# Substitutions in a minibinder against a DUF1579 protein

Target, a DUF1579 domain-containing protein from Actinomycetes: MTPTVDDLPLTLGRWHSTGTVLDESGRATAHIDGTDVYTALPGGAWIAHEVDVHIGSEHTVAHELIGGAHPDGGWSMYAFDESPTPGVMRLSAEAPDLLLLSGDGVRSWFSHRAGPDHMTTEWERVVDGIWIPWMSMRFDRI

Starting minibinder, 67 residues: LSGLTDEEKRRMLESDLERNIRRHRDVKESLARPGPFGGVTRAALQYTLRDYVREILRIIRELRRLQ

This is the structural model for those sequences.
Amino acid sequence: MTPTVDDLPLTLGRWHSTGTVLDESGRATAHIDGTDVYTALPGGAWIAHEVDVHIGSEHTVAHELIGGAHPDGGWSMYAFDESPTPGVMRLSAEAPDLLLLSGDGVRSWFSHRAGPDHMTTEWERVVDGIWIPWMSMRFDRI
Amino acid sequence: LSGLTDEEKRRMLESDLERNIRRHRDVKESLARPGPFGGVTRAALQYTLRDYVREILRIIRELRRLQ
């Protein structure tokens, strides 16, 4: 019933992450650069995810826990940053090599189709009821 | 914009200005809600909010050039 790390098609490891923030016309407005680390926790139910990136000139660090069972199916992602209340998003497997991370008016498609040492994410946000591209990222295993 | 009259350029800029003001308001309202945002998502929304401000200021400068 409770999902395990083996049921999550996320690739563990350390990743160099690069990407762009996009405006409503799809033009790049900021560069994203940094690292993402995914580590399995003892017990097999959770992955710890550390984000350490710059978005333009602004440095951002976040800590996330991915796993457990989400009440609406799939897994949960709890995010811990400067806010005193953790964010919660839902993660679901849409295909063997494709995950969807869903929040309130934001979502991301995680893809492994470029092979085991590469991952991409395509973030979208809702504007006037329409999903538009927001951030496009690549991850290269270190 | 080349090939457009000054009046046509002004109307396009005014429409873009109104749209960017709405977008800024919408993102600001999203950030004010306690909601299910991850930390990177919140930081990216804050960046997007600032980007709308920069665009608004750019459009205002262009409108002044057309006076």

The site consists mostly of target strands bearing nonpolar residues such as V51, V106 and W134, bordered by loops carrying acidic E24, D104 and D128. The binder meets it with two helices and their connecting loop. All structures and binding outcomes here come from a structure prediction model, not from measurement.

## T41->V

Binder T41, in helix 2, rests against target V106 and W134. What happens when a methyl replaces its hydroxyl?

Prediction: The mutant is a better predicted binder and becomes the parent sequence, the baseline for comparison. V41 meets target W123, and the binder loop gains backbone hydrogen bonds to target V88 and D81. These nonpolar surroundings probably suit a methyl better.

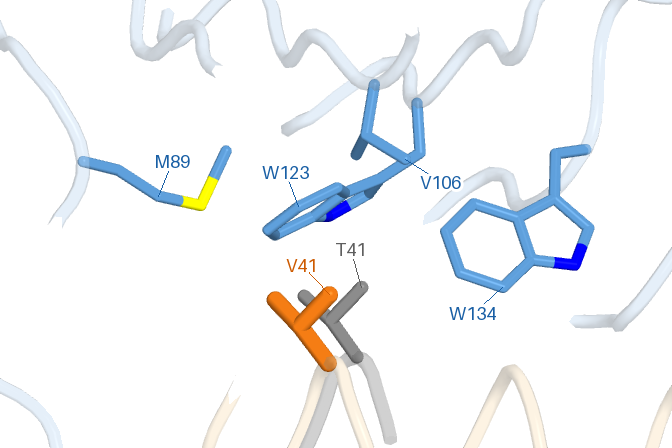
T41->V near target M89, V106, W123 and W134, with the old side chain gray, the new one orange and target residues blue. The close-ups each come from a single predicted structure, whose polar contacts are dashed; the text goes by what most predictions agree on, which may be fewer bonds.

## T48->V

Binder T48 hydrogen-bonds to target W134. How does the same substitution fare here?

Prediction: Modelled binding is about the same, and T48 stays. Valine lies against W134, perhaps offsetting the lost hydrogen bond.

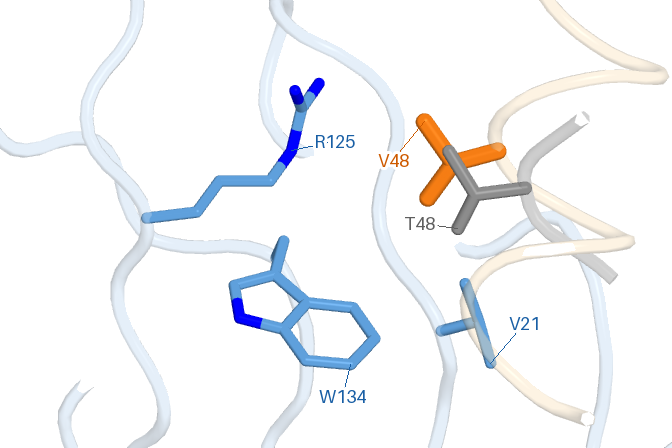
T48->V beside target V21, R125 and W134.

## R22->K + R33->G

Binder R22, in helix 1, grazes target D128, while loop residue R33 forms a salt bridge with target D104. What do lysine and glycine do?

Prediction: The mutant comes out level and is not kept. K22 pairs with D128 while G33 loses D104, so the effects may cancel, or both may be small.

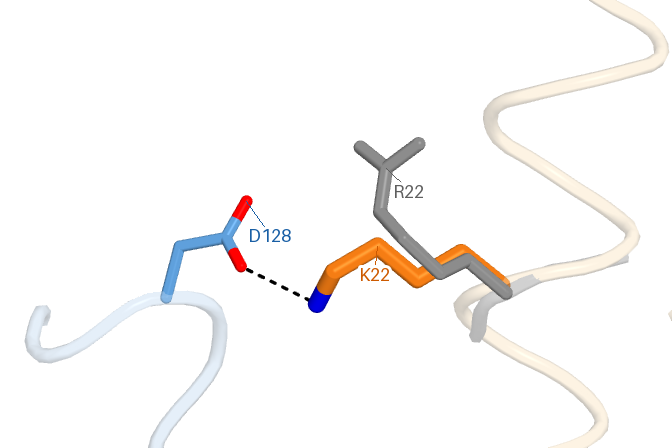
R22->K beside target D128.

## G38->N

Binder G38, in the loop, lightly brushes target A79, D81 and G87. What follows from adding an amide side chain?

Prediction: The mutant is far less likely to bind, by the model, so G38 stays. Although asparagine hydrogen-bonds to target E64, fitting a larger polar group here may crowd the loop.

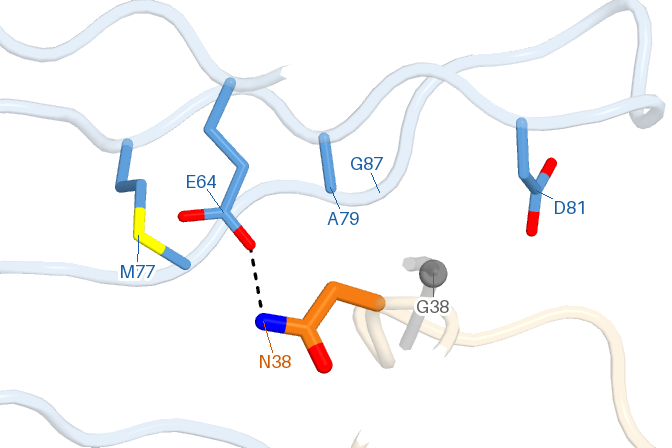
G38->N among target E64, M77, A79, D81 and G87.

## F37->I

Binder F37 leans from the loop onto target D104 and V106. Does its ring matter?

Prediction: Expected binding hardly changes, and F37 remains. Isoleucine keeps the D104 contact while binder V41 picks up target V106 and W134, possibly compensating.

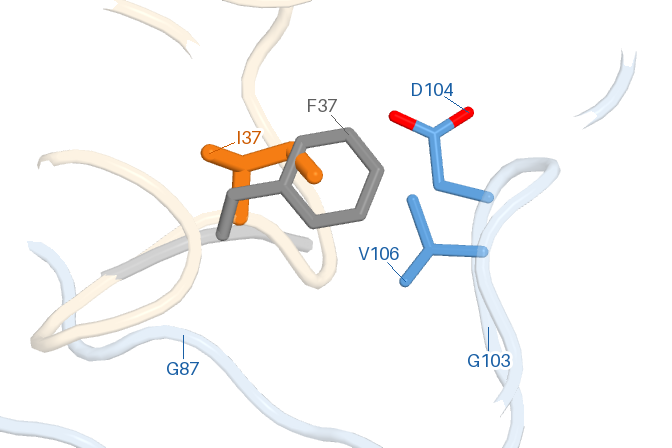
F37->I near target G87, G103, D104 and V106.

## R23->K + F37->Y

Binder R23, in helix 1, touches target V127 and forms salt bridges with E24 and D128; binder F37 contacts target D104 and V106. How do two conservative substitutions fare?

Prediction: The pair is predicted to bind more weakly and is dropped. K23 keeps arginine's partners and Y37 hydrogen-bonds to the D104 backbone, but binder P36 loses its contacts with target V88 and D104. A shifted loop could be responsible, though neither substitution is tested alone.

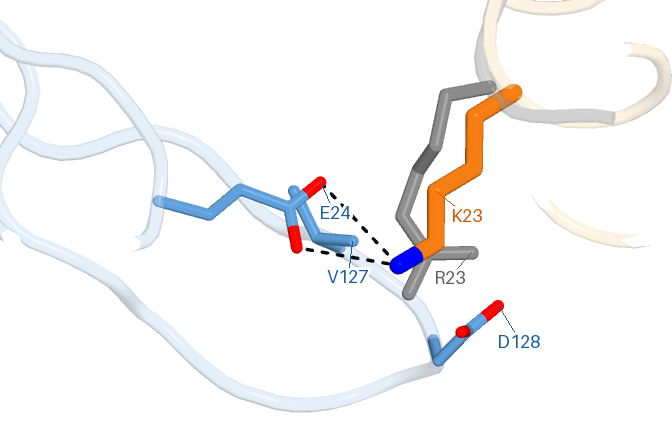
R23->K beside target E24, V127 and D128.

## R23->H

Binder R23 pairs its charge with target E24 and D128. What if a shorter, mostly neutral histidine takes its place?

Prediction: This mutant comes out ahead in the prediction and becomes the parent sequence. H23 hydrogen-bonds to both acids and nestles against them and target V127. A compact polar ring may fit this edge better than a flexible charged chain.

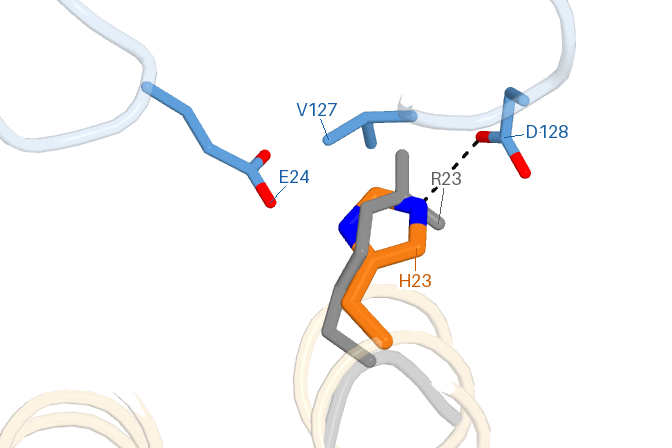
R23->H beside target E24, V127 and D128.

## P36->V + V40->F

Binder P36, in the loop, touches target D104, and binder V40, in helix 2, touches target V51. What comes of replacing the proline and adding an aromatic ring?

Prediction: The mutant is predicted to bind more tightly, and both substitutions enter the parent sequence. F40 reaches target V51, V53, I55, W123, M135 and M137, while V36 touches D104 and shares a backbone hydrogen bond with target V88. Filling the hydrophobic patch plausibly helps, but the two contributions are not separated.

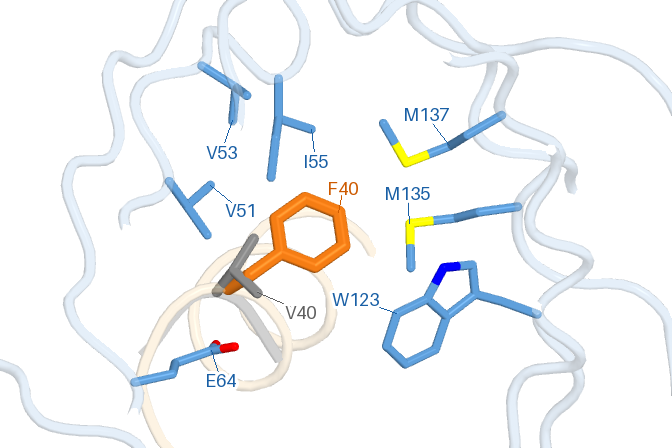
V40->F among target V51, V53, I55, W123, M135 and M137.

## R33->V

Binder R33 forms a salt bridge with target D104. How much does that charge count?

Prediction: Computed binding is essentially unchanged, and R33 stays. Valine makes no lasting target contact, suggesting that the bridge contributes little.

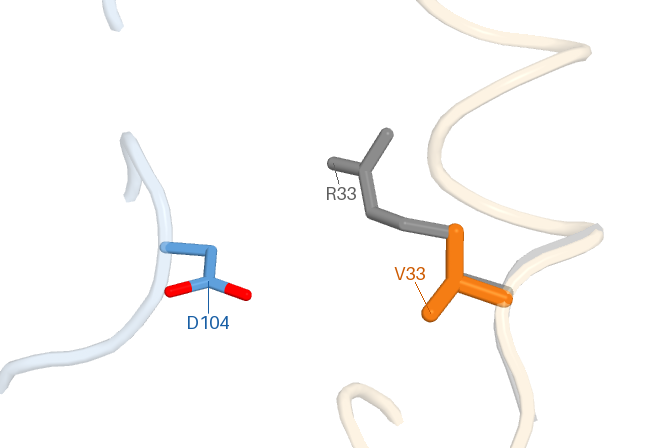
R33->V near target D104.

## V41->I

Binder V41 now sits against target W123 and W134. What does an extra carbon do?

Prediction: The mutant ties with the parent sequence, which keeps V41. Isoleucine touches target M89 and W123, apparently trading one nonpolar contact for another.

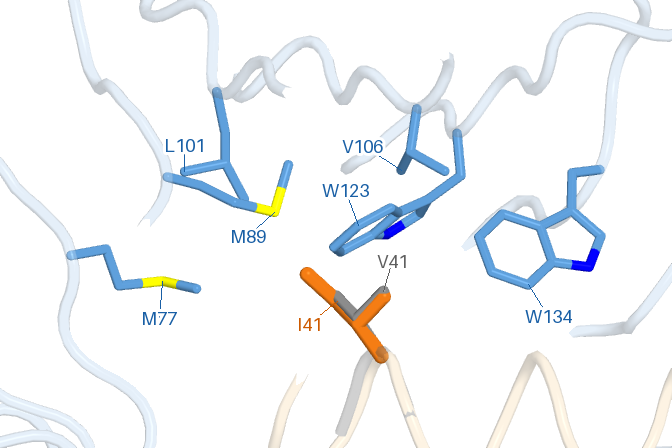
V41->I among target M89, V106, W123 and W134.

## G38->A

Binder G38 only skims target A79, D81 and G87. Is there room for a methyl?

Prediction: The mutant is about as likely to bind, by the model, and G38 is retained. Alanine settles against A79, suggesting that this position accepts a small side chain more readily than asparagine.

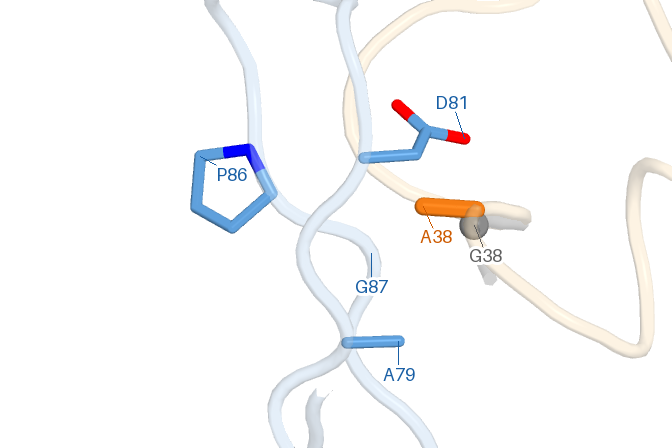
G38->A near target A79, D81, P86 and G87.

## R22->K + R33->K

Binder R22 and R33 now form salt bridges with target D128 and D104, respectively. How do lysines compare?

Prediction: They come out even, leaving the parent sequence unchanged. Both bridges persist, presumably because lysine supplies the same charge.

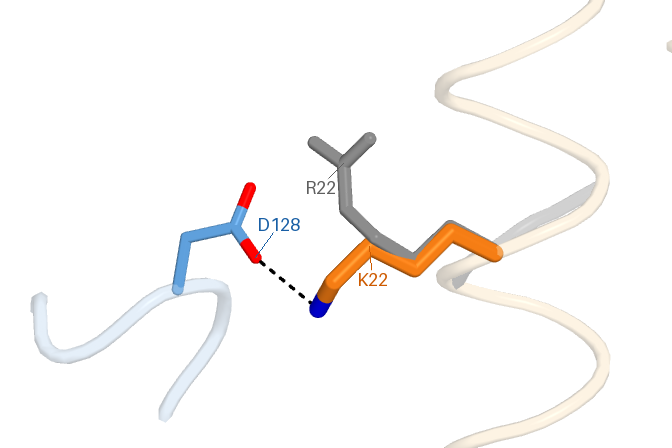
R22->K next to target D128.

## H23->Y + F40->V

Binder H23 hydrogen-bonds to target E24 and D128, and binder F40 spans the hydrophobic patch. What if the first grows and the second shrinks?

Prediction: The mutant is a poorer predicted binder and is set aside. Y23 loses the E24 hydrogen bond, V40 reaches only target V51, and binder R19 loses its salt bridge to E24. Either substitution, or both, could account for the decline.

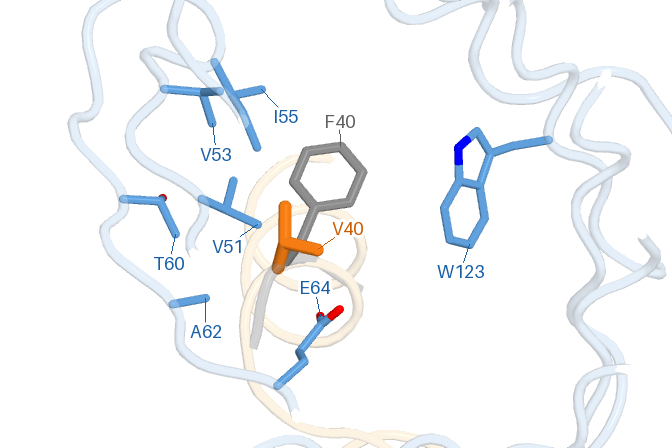
F40->V among target V51, V53, I55 and W123.

## V36->A

Binder V36 touches target D104 and bonds through its backbone to target V88. Does side-chain size matter here?

Prediction: Modelled binding holds steady, and V36 stays. Alanine makes only glancing contact with target G87 and V88, hinting that F40 matters more to the earlier paired gain.

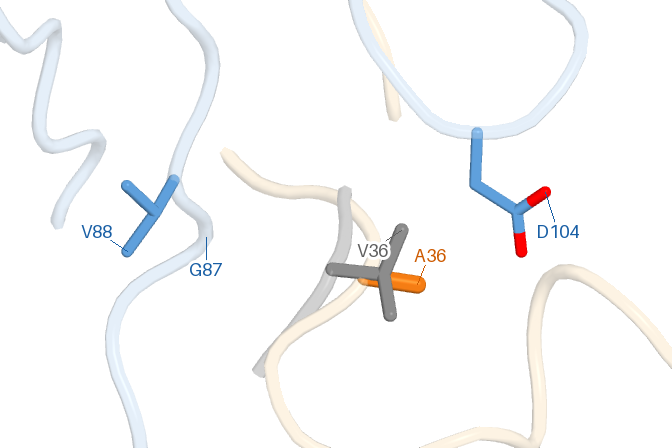
V36->A near target G87, V88 and D104.

## D51->S

Binder D51, in helix 2, lies against target T29. What does a small, neutral serine change?

Prediction: The mutant is a comparable predicted binder and is not adopted. Serine has no stable target partner, so the T29 contact seems dispensable.

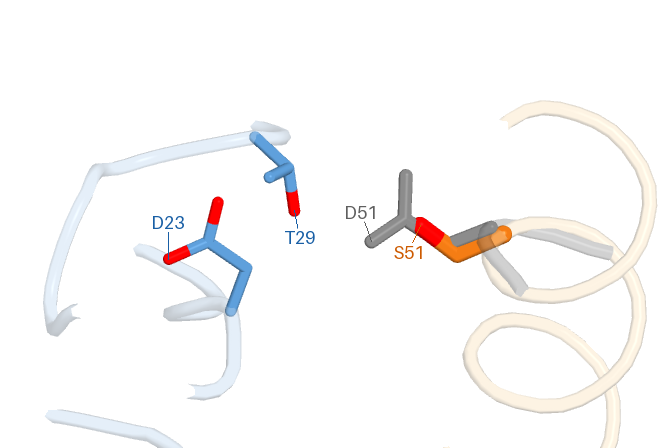
D51->S near target D23 and T29.

## R42->K

Binder R42, in helix 2, forms a salt bridge with target D81. How does lysine fare beside this acidic loop?

Prediction: Expected binding is similar, so R42 remains. Lysine pairs with both target D81 and E82; the contacts do not explain why this brings no gain.

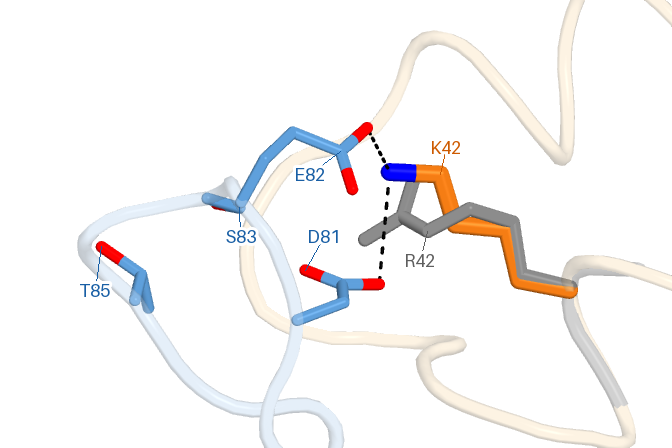
R42->K beside target D81, E82, S83 and T85.

## The resulting design

The best design carries R23->H + P36->V + V40->F + T41->V and is a far better predicted binder than the start.

Final sequence: LSGLTDEEKRRMLESDLERNIRHHRDVKESLARPGVFGGFVRAALQYTLRDYVREILRIIRELRRLQ

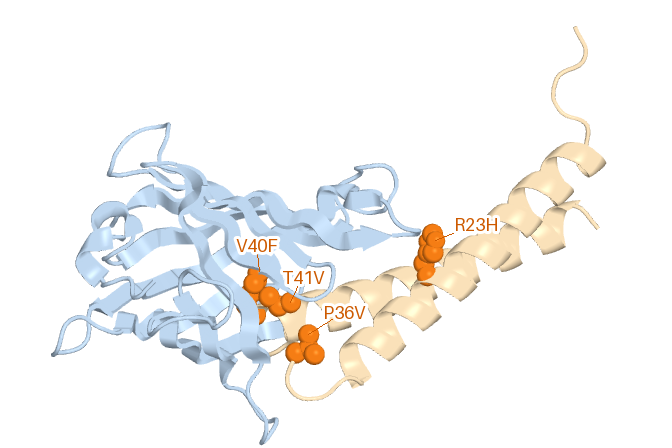
The final complex, with the target pale blue, the binder pale orange and side chains that differ from the start as orange spheres.

## What does this target want from a binder?

The predictions favor a nonpolar face on binder helix 2: valine or isoleucine at 41 against target W123 and, probably, a large hydrophobe such as phenylalanine at 40 across the strands. Binder A44, L45, Y47 and Y52 extend the interface, though no mutant tests them. On helix 1, histidine is favored over arginine at 23, where it hydrogen-bonds to target E24 and D128.

In the binder loop, the predictions favor glycine or alanine at 38 and accept phenylalanine or isoleucine at 37. Binder positions 22, 33, 42, 48 and 51 tolerate the substitutions tried, and alanine serves as well as valine at 36. The changes to avoid, by the model, are G38->N above all, then the pairs R23->K + F37->Y and H23->Y + F40->V.